Target, a single-stranded DNA-binding protein from Kocuria (possibly one domain of it): MAGETVMHVVGRFTADPELRYTADGDAVANFTLATHERYFDKTTKEWVQSAPAFLRCSLWGRKTNAQEAERFAATFTKGCRVIAAVAMKPNAYEKDGVHIEGLRWEVQEIGPTFRFGAFQLTEQTA
Starting binder, a nanobody: EVQLVESGGGVVQPGGSLRLSCVASRITISSAIIAWYRQTPGNQRDWLATILSNGKTHYADSVKGRFTVSRDNAKNTVYLQMNSLRPEDTALYYCRDTPRGYWGQGTLVTVSS

Predicted complex (target, then binder):
């Protein structure tokens, strides 16, 4: 998409994804990913893990694809490690007459990582 | 054709409890995703709770802690247990097979003294 900012992140769910539905029956899974860096501290000669960055994310199952959000919420739990492509979206609103600027991240693609565990595949539906 | 039939509605006093049932035909509940909604006249339907095929449950904030969704695979039925009912819970309650978009006919719950 022209003008859209997309990034790739690796992180872990801070809690089980929460599934919600709109009045029209669209589904959305809301969740937060915690991301860390590890770097080698040359002074101490040790690997150090950074403080986490937290990304507030949503995965939508719209119209004829509502099952995507449902499958996602059934699959992932707190602590699962994933890699995702996420699009930056504005999250600006007014509260008590004050304009508040923020960001949210909309998932374009997400999957588990194999670095620290195995996964069992099931048959995909077309 | 998938059919969903709600039952268990009725008149109850505030603070009371009801258990609604959603009986399905032509689908197997153990592999289905069933959601509960309610509607008052002139308003859009409000989502309340969903039970996923793997048994995980999700609730709207307005009912969390008061309502419980469950299923009985042997009876091909999903239940909505409603506790601590309030007058604002008065509505027509529907179950829905979310992947296929089928709705039941609804069962009326009235919370009134």
């Amino acid at each position: 998409m022209a003008g859209e900012t997309v990034m790739h992140v690796v992180g872990r769910f801070t809690a089980d994804p929460e599934l919600r539905y709109t009045a029209d029956g669209d589904a959305v899974a809301n969740f937060t990913l915690a991301t860390h860096e590890r770097y080698f501290d040359k002074t101490t000669k040790e690997w150090v893990q950074s403080a986490p960055a937290f990304l507030r994310c949503s995965l939508w199952g719209r119209k004829t694809n509502a099952q995507e959000a449902e499958r996602f919420a059934a699959t992932f739990t707190k602590g699962c490690r994933v890699i995702a492509a996420v699009a930056m979206k504005p999250n600006a609103y007014e509260k008590d007459g004050v304009h508040i600027e923020g960001l949210r991240w909309e998932v374009q693609e997400i999957g588990p990582t194999f670095r620290f565990g195995a996964f069992q595949l099931t048959e995909q539906t077309a | 054709e998938v059919q969903l039939v709600e039952s268990g509605g009725g008149v109850v006093q505030p603070g009371g409890s009801l258990r609604l049932s959603c009986v399905a035909s032509r689908i197997t509940i153990s592999s289905a995703i069933i959601a509960w909604y309610r509607q008052t006249p002139g308003n859009q339907r409000d989502w309340l709770a969903t039970i996923l095929s793997n048994g995980k449950t999700h609730y709207a904030d307005s009912v969390k802690g008061r309502f419980t969704v469950s299923r009985d695979n042997a009876k091909n039925t999903v239940y909505l247990q409603m506790n601590s009912l309030r007058p604002e819970d008065t509505a027509l309650y529907y179950c829905r097979d979310t992947p296929r978009g089928y709705w039941g006919q609804g069962t009326l719950v009235t919370v009134s003294s």

Residues are numbered sequentially along each chain as shown. Proteins of this family coat and protect exposed single-stranded DNA. The site on this one combines a strand region, E18 to Y21 and on to G25, with a helix carrying A66, Q67, E70, A73 and A74. Loop residues P17, A23, D24, K63, F76 and T77 fill in the edges. It is a mixed surface: small alanines, an aromatic ring at Y21, an acid at E70 and a base at R20.

In the starting model, binder L52 rests against target E70, A73 and A74, and I33 also lies on E70. The side chain of N54 hydrogen-bonds to the backbone of A74, K56 does the same to A73, and H58 to L19. T98 touches Y21 and hydrogen-bonds to E70, while P99 sits on Q67. From the framework, W47 covers R20 and Y21, Q44 meets A23, and D61 forms a salt bridge with R20, with the like-charged K64 close by.

All structures and scores here are computed estimates drawn from predicted interfaces; nobody has measured whether any of these designs binds.

The first mutant carries I33R in CDR1, L52A in CDR2 and R96Y in CDR3. It scores far below the parent, which stays as it is. In the parent, I33 and L52 both lie against target E70, L52 also reaches A73 and A74, and R96 only grazes G25. The mutant has no dependable modelled placement, so its new contacts cannot be read. Alanine is much smaller than leucine and probably leaves the helix less well covered, but three mutations arrive together and the loss cannot be assigned to one.

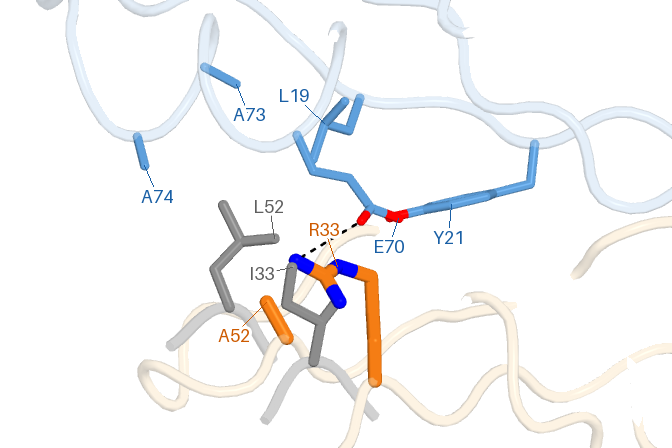
Binder mutations I33R and L52A near target L19, Y21, E70, A73 and A74, with the old side chains gray, the new ones orange and the target blue. Throughout, dashed lines are the polar contacts of just the one model drawn; only those that persist from model to model count as bonds in the text.

The next mutant combines L52V and H58V in CDR2 with R96S in CDR3. It too scores far below the parent, and nothing is carried forward. H58 starts out against target L19, with its side chain hydrogen-bonded to the L19 backbone; valine cannot make that bond. Valine is also smaller than the leucine that covers E70, A73 and A74. Either change may contribute, but the model does not settle on a pose and the trio cannot be untangled.

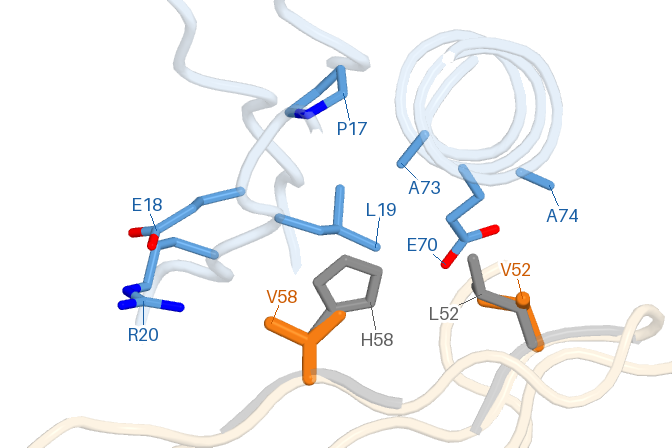
Binder mutations L52V and H58V, laid onto the earlier design's pose, near target P17, E18, L19, R20, E70, A73 and A74.

N54F, a single mutation in CDR2, scores below the parent, so N54 remains. The asparagine side chain hydrogen-bonds to the backbone of target A74 and rests on that residue. Phenylalanine is larger and has no polar group to replace the bond, which probably accounts for the drop. The mutant's own contacts are too uncertain to describe.

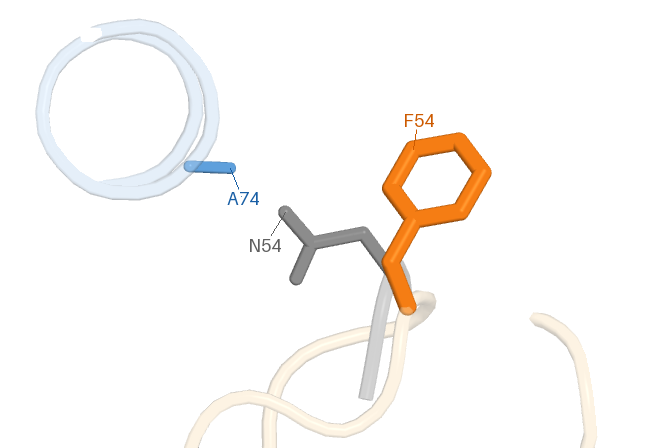
Binder mutation N54F beside target A74.

G101N, in CDR3, scores above the parent and becomes the new parent. Neither the glycine nor the asparagine has a steady contact with the target, so the contacts do not explain the gain.

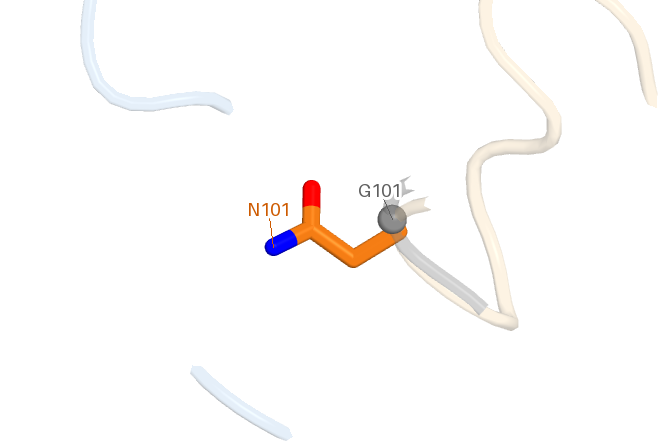
Binder mutation G101N, with no target residue close enough to be drawn.

Y59F, at the end of CDR2, scores level with the parent, and Y59 is kept. In the parent, the backbone of Y59, not its side chain, hydrogen-bonds to target R20. In the mutant that bond is gone and F59 only brushes R20; the K56 bond to the backbone of F76 disappears as well. Since the score holds, neither bond looks decisive in the prediction. The aromatic ring is retained, and losing the tyrosine hydroxyl seems to cost little.

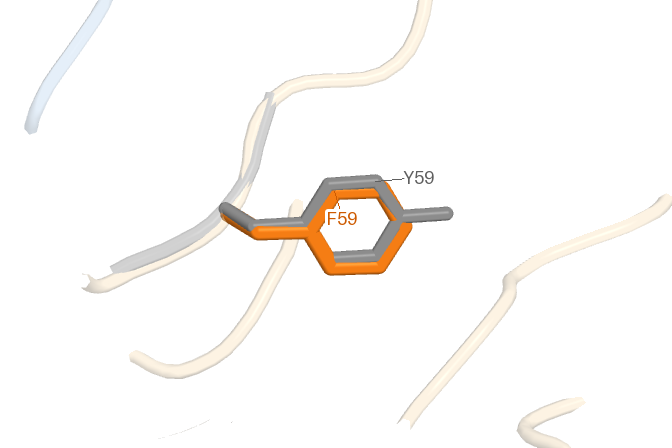
Binder mutation Y59F, with no target residue close enough to be drawn.

The following mutant brings together three CDR2 mutations, T50V, L52F and K56Y. It scores far below the parent, which is unchanged. T50 had been resting on target Y21, L52 on E70, A73 and A74, and the K56 side chain had been hydrogen-bonding to the backbones of A73 and F76. The changes remove a hydroxyl, enlarge the residue over the alanines and replace a positive charge with an aromatic ring. Any of these could hurt, and with no reliable pose the set offers no way to choose among them.

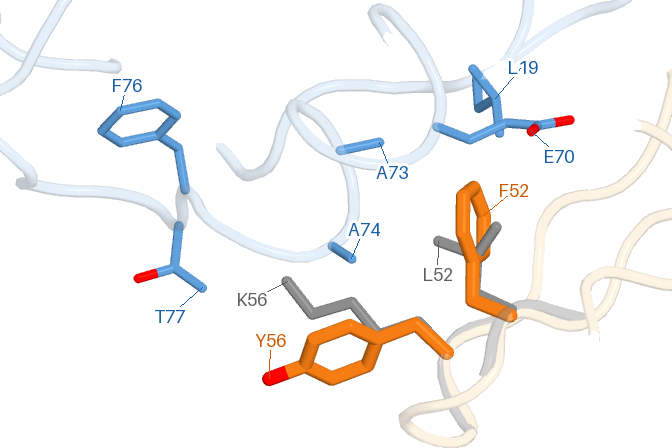
Binder mutations L52F and K56Y, laid onto the earlier design's pose, near target L19, E70, A73, A74, F76 and T77.

H58L stands alone in the next mutant and scores far below the parent, so H58 stays. The histidine now lies against target E18 and L19 and hydrogen-bonds to the L19 backbone. Leucine is greasy enough to sit beside L19, but it lacks both the polar group and the aromatic ring of histidine. Losing one or both is a likely reason, though this mutant cannot say which, and its pose is not dependable.

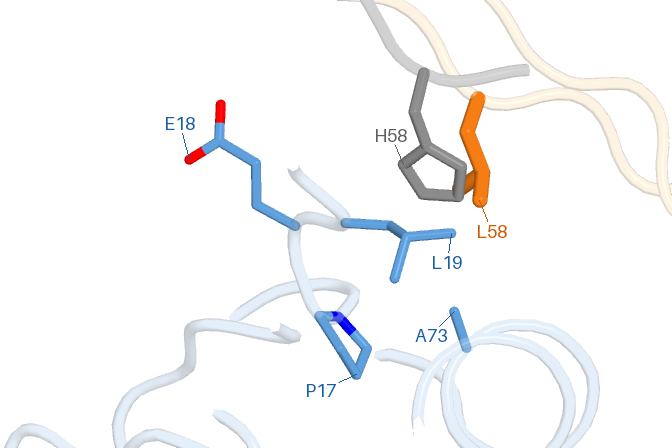
Binder mutation H58L near target P17, E18, L19 and A73.

N54W returns to the asparagine over target A74, and it scores far below the parent. N54 is retained. Tryptophan is bulkier still than phenylalanine and, like it, would give up the side-chain bond to the A74 backbone. The likely reading is that this spot suits a compact polar residue, although the mutant's placement is again unclear.

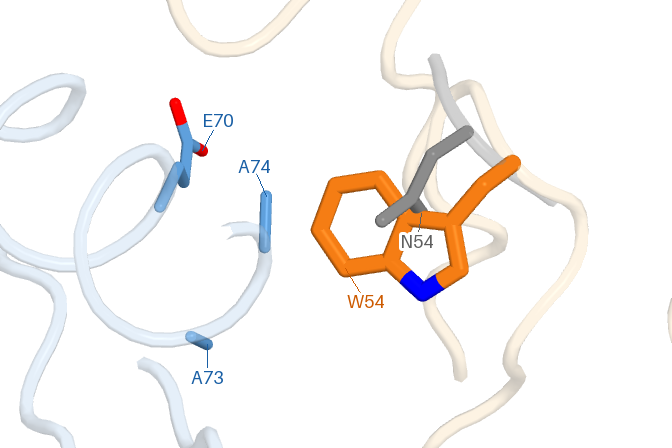
Binder mutation N54W near target E70, A73 and A74.

I33L, in CDR1, scores far below the parent, and I33 remains. Isoleucine rests on target E70, and leucine is about as large and just as nonpolar. Size and polarity therefore do not explain so large a drop, and the model offers no trustworthy pose from which to find another reason.

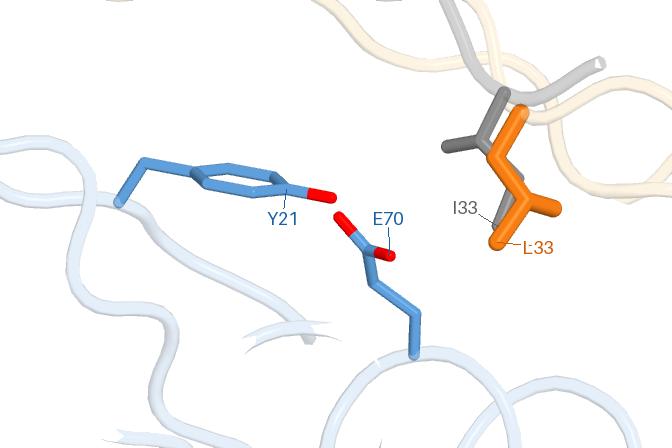
Binder mutation I33L near target Y21 and E70.

H58F scores above the parent and is carried forward. The phenylalanine gives up the histidine's bond to the L19 backbone but still lies against target E18 and L19, and now also reaches A73. The Y59 backbone bond to R20 is lost along the way. The aromatic ring probably suits this nonpolar patch well enough to outweigh the missing bonds. That also puts H58L in a new light: losing the hydrogen bond alone is unlikely to explain its poor score.

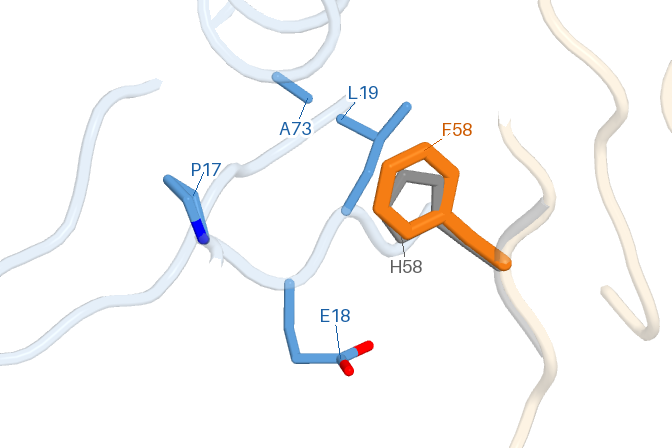
Binder mutation H58F near target P17, E18, L19 and A73.

The next mutant joins I29V and I33T in CDR1 with P99S in CDR3. It scores above the parent, and all three mutations are carried forward. T33 still touches target E70 and now hydrogen-bonds to it, a sensible match between a polar side chain and an acid. S99 keeps the proline's contact with Q67, and residue 29 has no steady contact before or after. The K56 bond to the F76 backbone is lost. The new bond at E70 is the most visible gain, but the three mutations are not separated, so the credit stays shared.

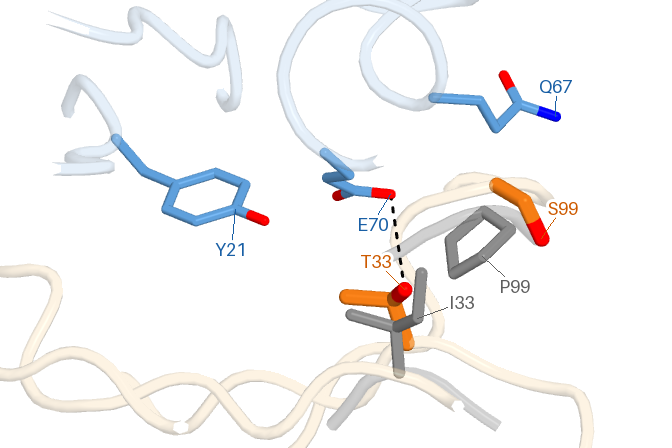
Binder mutations I33T and P99S near target Y21, Q67 and E70.

L52F, Y59D and S99I make up the next mutant, which scores far below the parent. None is kept. In this parent, L52 covers target E70 and A74, Y59 only skims R20, and S99 touches Q67. An acid at 59 might be expected to suit the basic R20, so charge offers no ready explanation. The larger ring at 52 may fit poorly against the helix, but the pose is unreliable and the mutations come as a group.

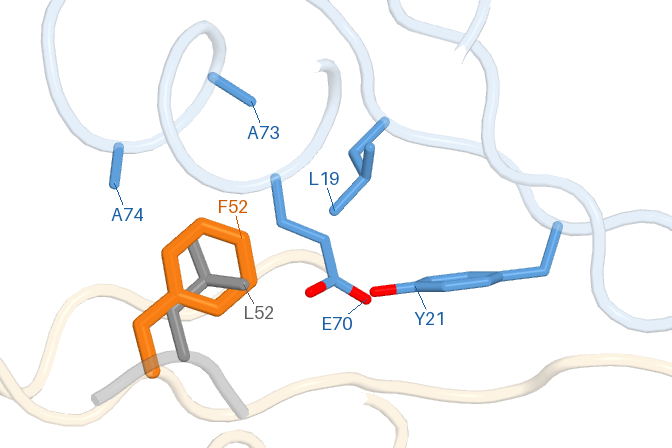
Binder mutation L52F near target L19, Y21, E70, A73 and A74.

F58H puts histidine back at position 58, now in the newer background, and scores below the parent. F58 stays. The histidine regains its bond to the L19 backbone, and the Y59 backbone bond to R20 returns too, but the contact with A73 is lost. Two hydrogen bonds are recovered and the score still falls, which agrees with H58F: the nonpolar ring is probably worth more here.

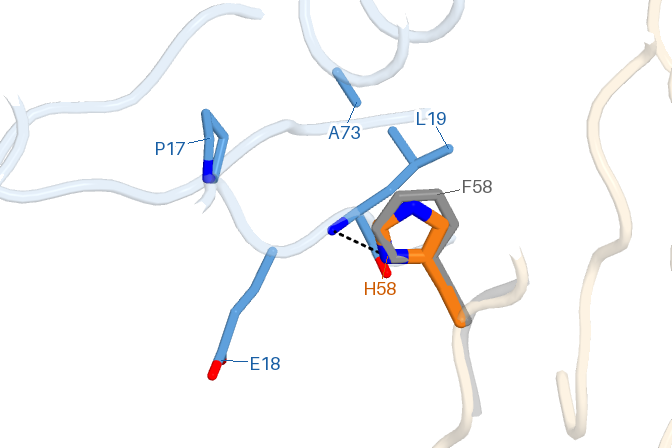
Binder mutation F58H near target P17, E18, L19 and A73.

T98V, in CDR3, scores far below the parent, leaving T98 in place. Valine is close to threonine in size and still rests on target Y21, but it cannot form the hydrogen bond to E70. Losing that bond is the likeliest cause. The R45 bond to the A23 backbone also vanishes and may add to the damage.

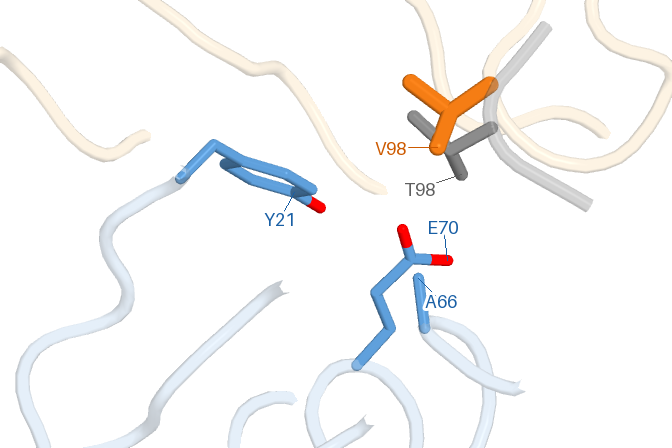
Binder mutation T98V near target Y21, A66 and E70.

L52A, this time on its own, scores far below the parent, and L52 is retained. The leucine's contact with E70 disappears and only a faint touch on A74 is left. K56 picks up contact with A74 and a bond to the F76 backbone, but T33 loses its bond to E70, and R45 and R96 lose theirs to the backbones of A23 and G25. Alanine is probably too small to cover the helix, and here no other mutation shares the blame.

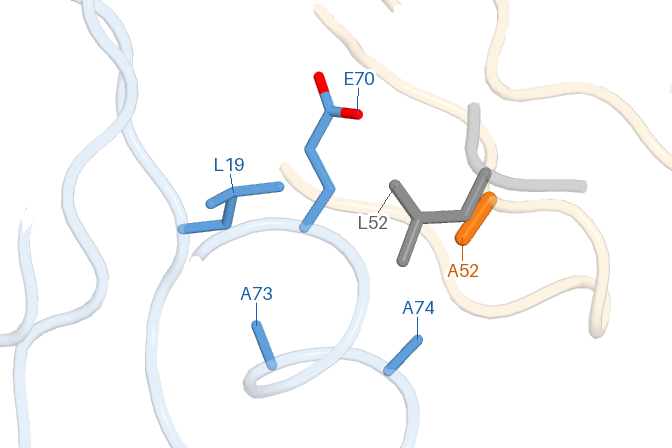
Binder mutation L52A near target L19, E70, A73 and A74.

T33N scores level with the parent, which is left unchanged. Asparagine keeps both the contact with target E70 and the hydrogen bond to it. New contacts appear from L52 to L19 and from K56 to A74, along with a bond from S99 to Q67, without lifting the score. Either small polar residue seems to serve beside the acid.

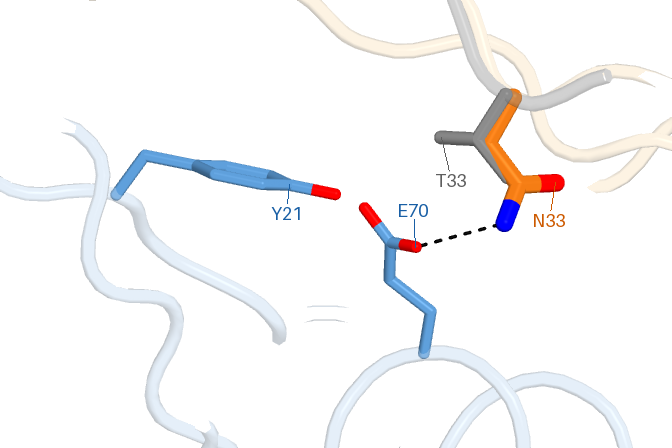
Binder mutation T33N near target Y21 and E70.

F58Y also scores about level with the parent, and F58 is kept. Tyrosine still rests on target L19 but no longer reaches A73. Keeping the aromatic ring probably preserves most of what matters, and the added hydroxyl brings no new bond.

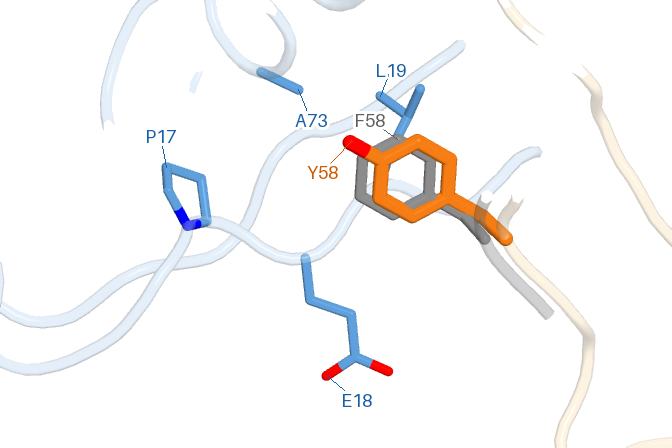
Binder mutation F58Y near target P17, E18, L19 and A73.

S31I, in CDR1, scores much the same as the parent, which stands. Neither serine nor isoleucine has a steady contact with the target, consistent with a position that has little influence on the interface.

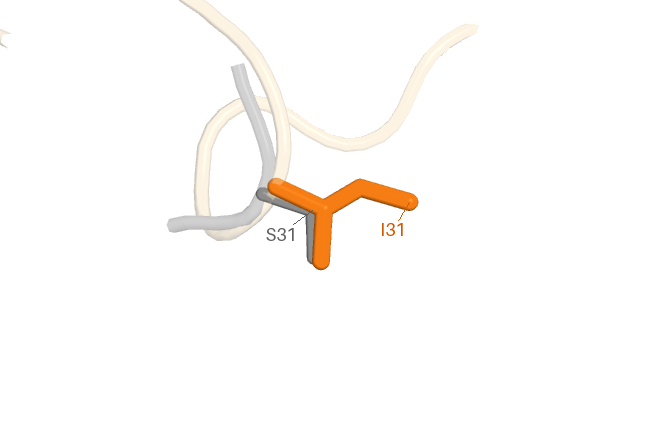
Binder mutation S31I, with no target residue close enough to be drawn.

S99G, in CDR3, scores on a par with the parent, and S99 remains. Glycine has no side chain to offer target Q67, and the contact fades to a graze. The unchanged score suggests that this contact contributes little.

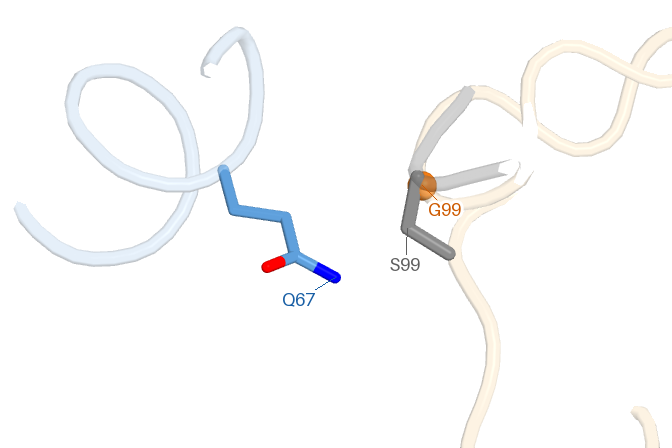
Binder mutation S99G beside target Q67.

The best design overall is therefore the parent that came out of the I29V, I33T and P99S mutant, which also carries G101N and H58F: EVQLVESGGGVVQPGGSLRLSCVASRITVSSATIAWYRQTPGNQRDWLATILSNGKTFYADSVKGRFTVSRDNAKNTVYLQMNSLRPEDTALYYCRDTSRNYWGQGTLVTVSS

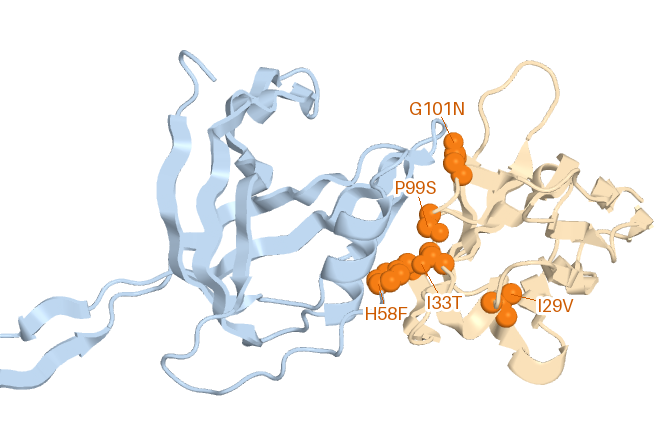
The whole final complex, with the target pale blue, the binder pale orange and the side chains that differ from the start shown as orange spheres.

It scores far above the starting design, though its predicted interface is only moderately confident.

The predictions favor a binder that covers the target's helix and its neighboring strand with a few well-matched side chains. Position 52 wants leucine against E70 and A74: alanine alone fails badly, while valine and phenylalanine appear only in mutants that fail with other mutations aboard. Position 58 wants an aromatic ring beside L19. Phenylalanine scores above histidine in two backgrounds, tyrosine matches phenylalanine, and leucine does far worse.

The acid at E70 favors small polar partners. T98 looks important, since valine keeps its size but loses the bond and much of the score. At position 33, threonine and asparagine score alike, though threonine's advantage over isoleucine was never tested alone, and leucine's failure remains unexplained. Position 54 favors asparagine, which can bond to the A74 backbone; large aromatics there are best avoided.

Other positions are more forgiving. Phenylalanine is tolerated at 59, isoleucine at 31 and glycine at 99. G101N helps for reasons the contacts do not show. T50 and K56 changed only as part of a group, so their separate worth is unknown. The D61 salt bridge with R20 was never altered; keeping it is sensible by charge, but untested here.